# Shaping a nanobody against an archaeal DUF5658 protein

The starting design is a 122-residue nanobody, and its target is a DUF5658 domain-containing protein from Archaea, possibly a single domain of it.

Target sequence: MRIPGNIEGIAYRLVAVGIALDHLSTRIGLLNPLIREFNPFTVNLAQNSLWPPFDAFMLSVAIAIPALFIRKTRLDGRKVMLLFPLIFGAARLGAALHNFALIILWA

Starting nanobody: QVQLVESGGGSVQPGGSLRLSCVVSGYTYSISAVGWFRQVPGKGLEWVSGIDVKSGITYYADSVKGRFTISQDNAKNTVYLQMNSLKPEDTAMYYCAAADNPYGHLVYFDYWGKGTQVTVSS

Structure prediction before any mutation:
């Protein structure tokens, strides 16, 4: 791992934390019977017990592929591969924050 | 203000069918989801089915999947629940509910109708 606080480390922590909090906030939110999941991708995966394994795979890919590309190539701009974990992580964190807001406002 | 009026409840024998209707009136352009909940006296509310009114995507509880169908008629601002192969355990007060949360994947149902009774018995 490169120096703490660099863009690579930030990207991997963001995607890991984003996914974890999205799962936690969703499980807590669904304890309220008046809160339901209306994302067809997530609902389909969860109904088949596949949501956690799918996101474990996505997390692995979001870290392993950029890390290998950055270390195995000398291309200028190779850190552009970090856009995926950054964007995906930010989206998942945003979803988690939305879920926590619902939990708090309707607790 | 949003108002929800259910109709179509009644008594049927096991294996029978009913169609519930929910007319949504008032400030409806902000409504993102409509759903059906049911309650047996002395029990908590149970989610039955829902529809994302903008995309048309439908959702079902496992207990009703394959037997119940939710649909909408936007021209009439009405959501339907077609209930087939009814069982005695489907006996409950059925409530229509609506959510006006246009963002995120979890929604909260904060508008409610008065309910319509469904009774399945010999």
């Amino acid at each position: 791992m490169r120096i703490p606080g660099n863009i690579e480390g930030i990207a991997y922590r963001l995607v890991a934390v984003g996914i974890a909090l999205d799962h936690l906030s969703t499980r807590i939110g669904l304890l309220n019977p008046l809160i339901r999941e209306f994302n067809p991708f997530t609902v389909n995966l969860a109904q088949n017990s596949l949501w956690p394994p799918f996101d474990a795979f996505m997390l692995s890919v979001a870290i392993a592929i950029p890390a290998l590309f950055i270390r195995k190539t000398r291309l200028d701009g190779r850190k552009v591969m970090l856009l995926f974990p950054l964007i995906f992580g930010a989206a998942r964190l945003g979803a988690a924050l939305h879920n926590f807001a619902l939990i708090i406002l309707w607790a | 203000q949003v108002q929800l009026v259910e109709s179509g409840g009644g008594s049927v024998q096991p294996g029978g069918s009913l169609r519930l209707s929910c007319v949504v009136s008032g400030y409806t352009y902000s409504i993102s989801a409509v759903g059906w909940f049911r309650q047996v006296p002395g029990k908590g509310l149970e989610w039955v089915s829902g529809i994302d009114v903008k995309s048309g995507i439908t959702y079902y509880a496992d207990s009703v999947k394959g037997r119940f169908t939710i649909s909408q008629d936007n021209a009439k601002n009405t959501v339907y629940l077609q209930m087939n192969s009814l069982k005695p355990e489907d006996t409950a007060m059925y409530y229509c509910a609506a959510a006006d949360n246009p963002y995120g994947h979890l929604v909260y149902f904060d508008y409610w109708g008065k309910g319509t009774q469904v009774t399945v018995s010999s």

Numbering runs sequentially along each chain, not by an antibody scheme. The nanobody's CDR3 loop lies along target residues 34 to 38, pairing backbone to backbone through His105, Val107 and Phe109. Its Leu106 nestles among target Thr26, Leu30, Ile35, Glu37 and Asn99, while CDR1, CDR2 and the framework add contacts around target Leu34, Arg36, Phe38 and Pro40.

Every structure and effect here comes from a computed prediction of the interface, not from measurement. Each design modifies the incumbent, the best so far, and is compared with it. Residues are the nanobody's unless marked as the target's.

## Design 1

For Ile57Asn/His105Arg/Leu106Arg, the predicted effect is negative, and the start remains the incumbent. No reliable pose emerges. Previously Ile57 touched target Pro40, His105 hydrogen-bonded to target Asp22, Glu37 and Asn99, and Leu106 filled a partly nonpolar pocket. Long, charged arginines may fit these close quarters poorly.

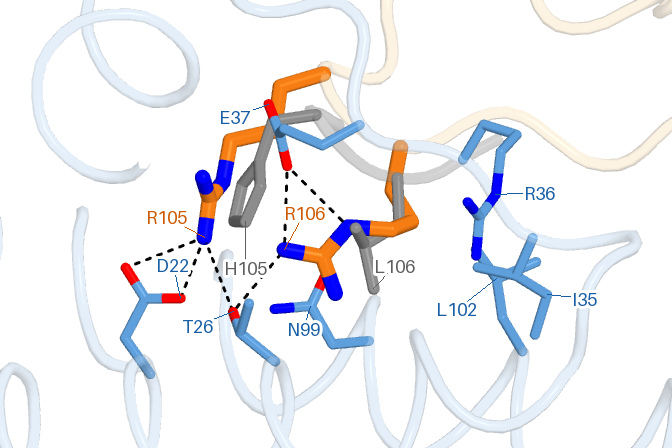
Leu106Arg and His105Arg near target Asp22, Thr26, Glu37 and Asn99, with old side chains gray, new ones orange and target residues blue. Here and below, any dashes link polar atoms that lie close in one sampled model; the text follows the consensus of the predictions, so the two can differ.

## Design 2

Tyr59Phe/Tyr108His has a positive predicted effect and becomes the incumbent. In CDR2, Phe59 gives up a hydrogen bond to the backbone of target Phe38 but adds target Pro40 to its packing against Phe38 and Val43. In CDR3, His108 retains target Leu34, Ile35 and Trp106 and also reaches Leu102. Broader packing at either site could explain the gain.

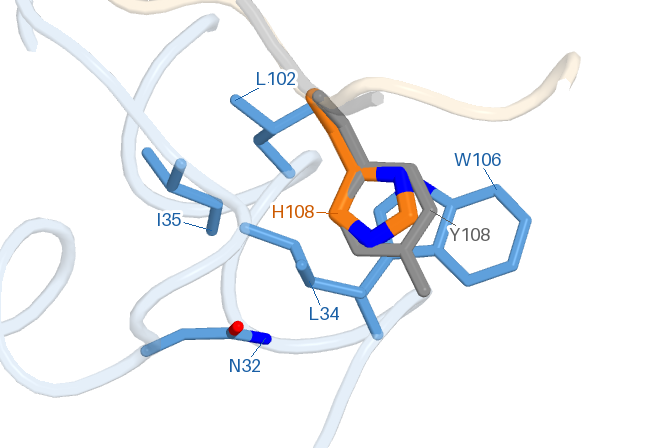
Tyr108His beside target Leu34, Ile35, Leu102 and Trp106.

## Design 3

With Ile57Thr/Ala99Ser/Asn101Thr/His108Ile, the predicted effect is strongly positive, and all four carry forward. Ile108 meets the same hydrophobic residues as histidine, plausibly suiting them better. Thr57 stays on target Pro40, position 99 still has no steady contact, and Thr101 loses asparagine's hydrogen bond to target His98. Elsewhere, Lys65 and the Tyr60 backbone pick up hydrogen bonds to target Gln47, and the Leu106 backbone to target Asn99. The credit cannot be divided.

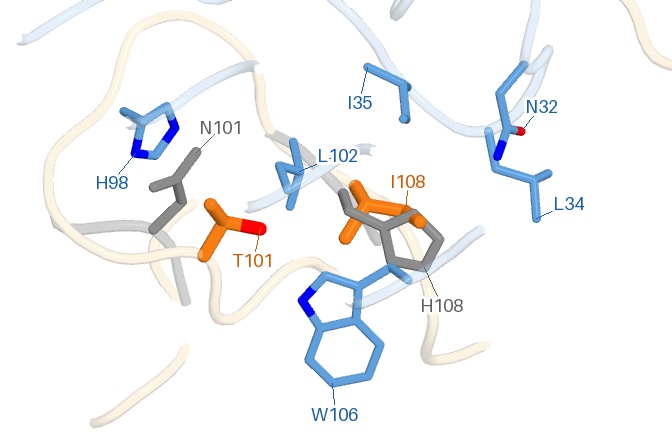
His108Ile and Asn101Thr with target Leu34, Ile35, His98, Leu102 and Trp106.

## Design 4

The predicted effect of Ser32Tyr/Lys54Arg is neutral, so the incumbent stands. Neither position, in CDR1 and CDR2 respectively, steadily touches the target before or after. Asp110 settles against target Trp106, while Tyr103 loses its backbone hydrogen bond to target His98.

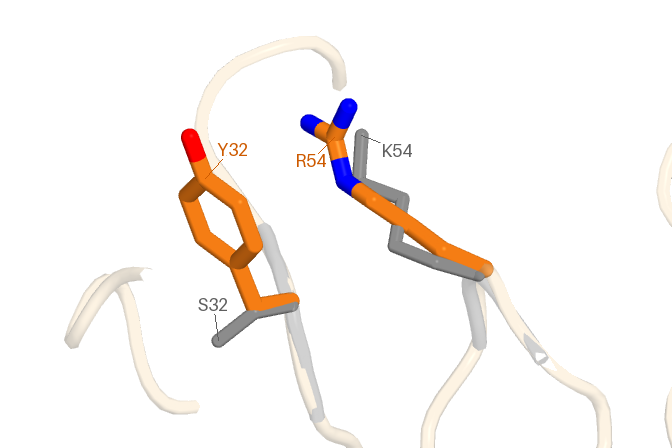
Ser32Tyr and Lys54Arg, with no target residue close enough to draw.

## Design 5

Lys54Arg/Ser55Gly is predicted to have a negligible effect and is not kept. Both CDR2 positions remain without steady target contacts, which probably explains the indifference.

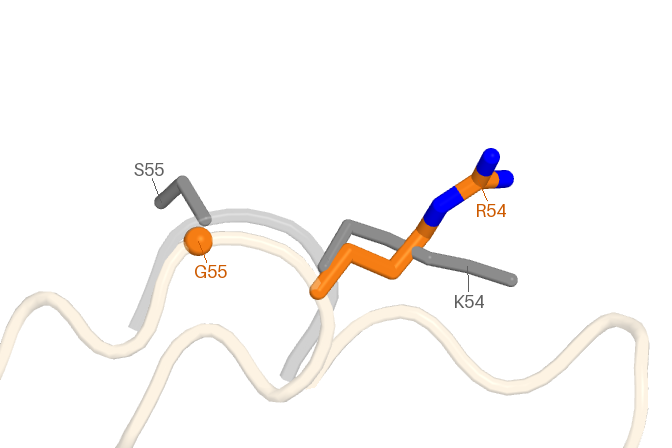
Lys54Arg and Ser55Gly, with no target residue within drawing range.

## Design 6

Asp52Ile/Thr101Gln/His105Leu/Phe109Ile gives a strongly negative predicted effect, with no dependable pose. Asp52 and Thr101 only grazed the target. In the incumbent, however, His105 hydrogen-bonds to target Asn39, and Phe109 rests on target Arg36 and Phe38. Losing a polar ring and a flat aromatic face may unsettle the CDR3 pairing.

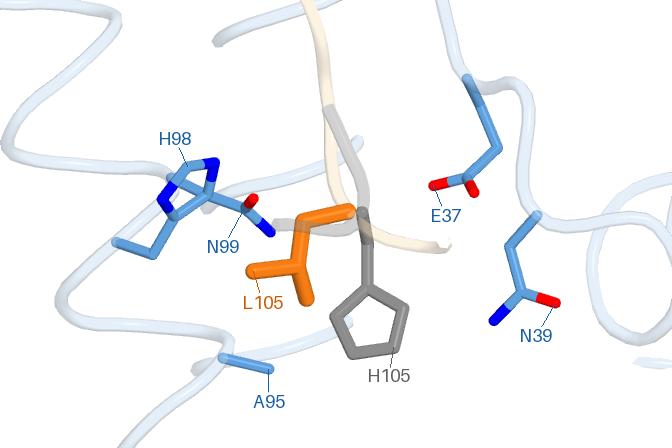
His105Leu among target Glu37, Asn39, Ala95, His98 and Asn99.

## Design 7

For Phe59Leu/Gly104Tyr/Ile108Leu/Phe109Leu, the predicted effect is again strongly negative. Leu59 loses target Pro40, Leu108 loses target Ile35 and Leu102, and Leu109 loses target Arg36 while keeping its backbone bond. Tyr104 merely brushes target Asn39, as glycine did His98, and the framework bonds to target Gln47 disappear. Hydrophobicity without the matching shape seems insufficient.

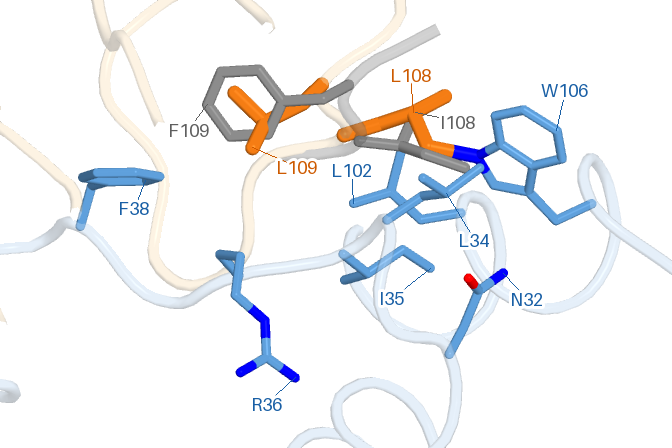
Ile108Leu and Phe109Leu near target Leu34, Ile35, Arg36, Phe38 and Leu102.

## Design 8

Ala33Val/Ile51Thr/Ile108Met/Phe109Tyr has a large negative predicted effect. The model cannot place it with confidence, so new contacts are unknown. Ala33 and Phe109 both lay against target Phe38, which Ile51 scarcely reached. Extra bulk there could crowd the ring, or flexible methionine could replace Ile108's packing poorly.

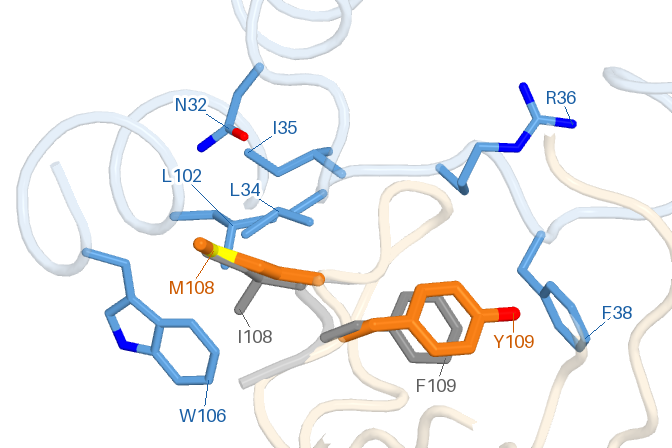
Ile108Met and Phe109Tyr near target Leu34, Arg36, Phe38 and Trp106.

## Design 9

The predicted effect of Pro102Tyr/Tyr103Trp/Ile108Ala/Phe109Leu is sharply negative, and the pose is uncertain. Pro102 skimmed target His98, and Tyr103 bonded to it through the backbone. Removing proline may loosen CDR3, while the smaller residues at 108 and 109 offer less packing surface.

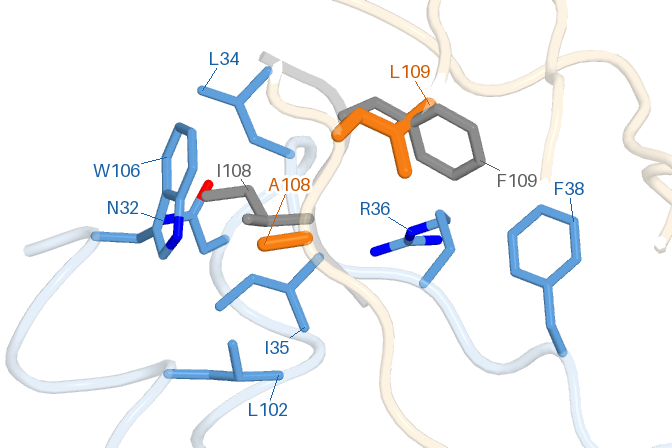
Ile108Ala and Phe109Leu beside target Leu34, Ile35, Phe38 and Trp106.

## Design 10

With Ile51Tyr/Ile108Val/Phe109Gly comes another large negative predicted effect, without a credible pose. Glycine removes the ring that covered target Arg36 and Phe38, and valine shortens the reach toward target Leu102 and Trp106. These losses are plausible causes, though tyrosine at the marginal position 51 could also disturb the fold.

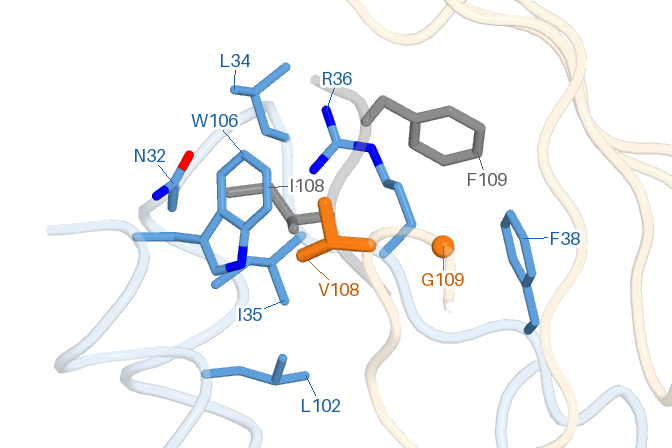
Ile108Val and Phe109Gly near target Arg36, Phe38, Leu102 and Trp106.

## Design 11

Thr101Met/His105Ile/Leu106Gln/Phe109Met is strongly negative in its predicted effect and yields no trustworthy pose. Thr101 was peripheral, but the other three helped hold CDR3 in place. Isoleucine has no polar side chain for target Asn39, glutamine may suit target Leu30 and Ile35 poorly, and methionine lacks Phe109's flat face.

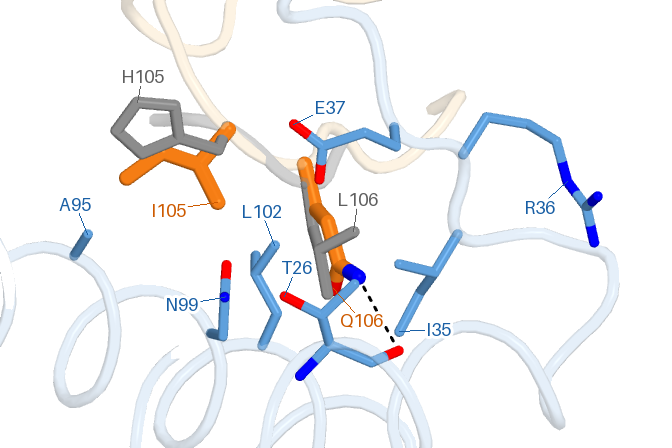
Leu106Gln and His105Ile among target Thr26, Ile35, Glu37 and Asn99.

## Design 12

For Ser32Tyr/Ser55Gly/Asp110Lys, the predicted effect is positive, making this the incumbent. Tyr32 and Gly55 make no steady contact. Lys110 packs against target Trp106, which aspartate hardly reached, and lysine's long, positive side chain generally suits an aromatic face. His105 shifts its packing from target Asn39 to His98, and Tyr103 loses its backbone bond there. Lys110 is the likeliest contributor, since the other two appeared in neutral designs, but it is not tested alone.

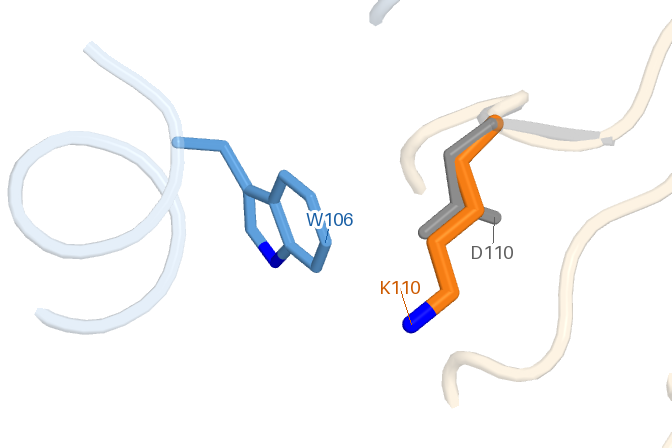
Asp110Lys beside target Trp106.

## Design 13

Ala33Tyr/Gly104His/Val107Met produces a strongly negative predicted effect and no reliable pose. Ala33 and Val107 both packed against target Phe38, and the Gly104 backbone bonded to target Asn39. All three replacements are larger, so crowding is a reasonable inference.

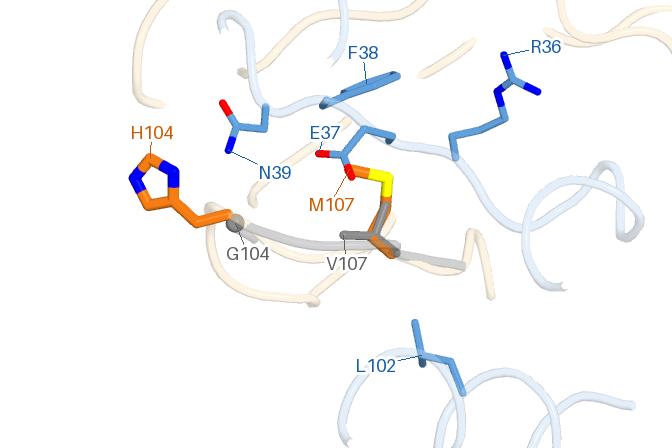
Val107Met and Gly104His near target Arg36, Glu37, Phe38 and Asn39.

## Design 14

The predicted effect of Ala33Ile/Asp52Leu is negative. Ile33 still meets target Phe38, and Leu52 and Tyr103 now pack there too. However, Phe37 loses target Arg36, Thr57 loses target Pro40, and Tyr60 loses its bond to target Gln47. Added bulk around one ring may displace contacts elsewhere.

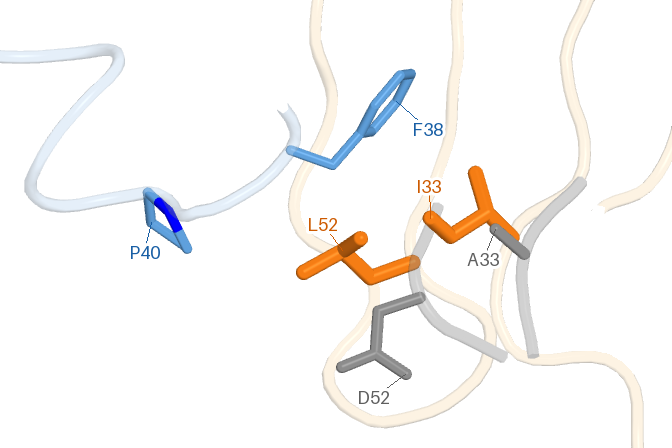
Ala33Ile and Asp52Leu beside target Phe38 and Pro40.

## Design 15

Asp52Leu/Phe59Ile has a strongly negative predicted effect, leaving the incumbent in place. Leu52 gains packing on target Phe38 and Pro40, but Ile59 retains only target Phe38 and Val43, and Trp47 loses target Phe38. As in design 7, an aliphatic residue at 59 misses target Pro40, suggesting that phenylalanine spans this patch better.

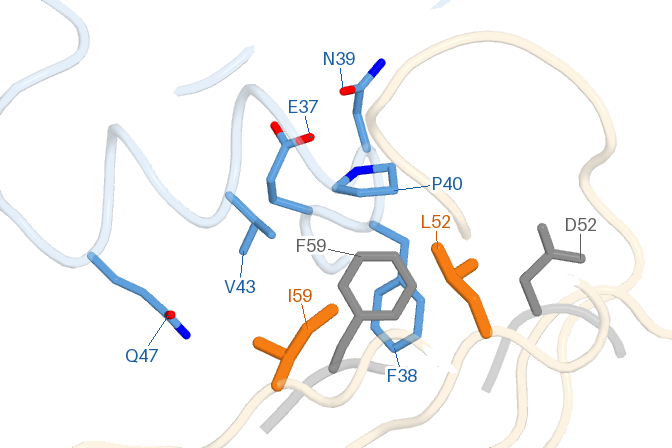
Phe59Ile and Asp52Leu with target Phe38, Pro40 and Val43.

## Design 16

With Thr57Ile/Ile108Leu/Lys110Ala, the predicted effect is negative, and the substitutions are dropped. Ile57 keeps target Pro40, and Leu108 keeps all of isoleucine's partners. Ala110 no longer holds target Trp106, which is consistent with a useful role for lysine, though subtler packing changes may contribute.

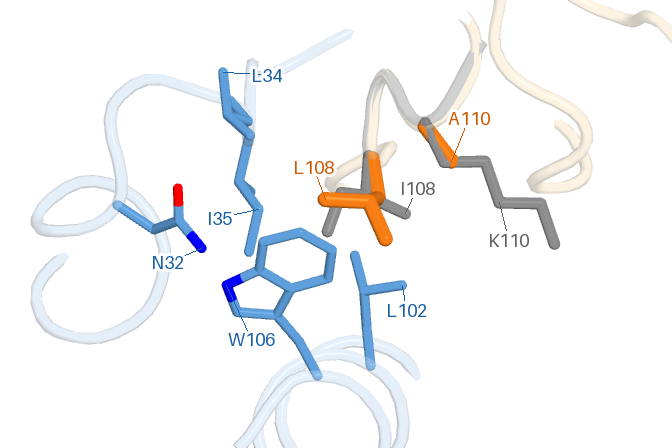
Ile108Leu and Lys110Ala near target Leu34, Ile35, Leu102 and Trp106.

## What this target wants

Design 12 is the best overall, with a confidently modelled interface that is predicted to be far better than the start. It carries Ser32Tyr/Ser55Gly/Ile57Thr/Tyr59Phe/Ala99Ser/Asn101Thr/Tyr108Ile/Asp110Lys.

Final nanobody: QVQLVESGGGSVQPGGSLRLSCVVSGYTYSIYAVGWFRQVPGKGLEWVSGIDVKGGTTFYADSVKGRFTISQDNAKNTVYLQMNSLKPEDTAMYYCAASDTPYGHLVIFKYWGKGTQVTVSS

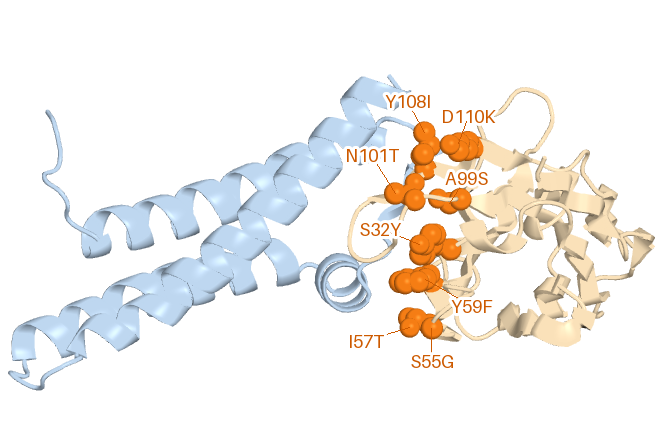
The final complex, with the target pale blue, the nanobody pale orange and side chains that differ from the start as orange spheres.

The predictions favor a CDR3 that pairs its backbone with target Leu34, Arg36 and Phe38. Along it, they favor histidine at 105, leucine at 106 for the pocket by target Leu30 and Ile35, and compact valine at 107. Branched, hydrophobic Ile108 suits target Leu34, Ile35, Leu102 and Trp106, aromatic Phe109 covers target Arg36 and Phe38, and Lys110 reaches target Trp106. Outside CDR3, they favor Phe59 across target Phe38, Pro40 and Val43, with Tyr60 and Lys65 bonding to target Gln47.

The predictions disfavor extra bulk at 33, 52 and 104, polar or charged residues at 106, and replacing His105, Phe109 or the ring at 59. Because substitutions always came in groups, these preferences remain inferences about combinations.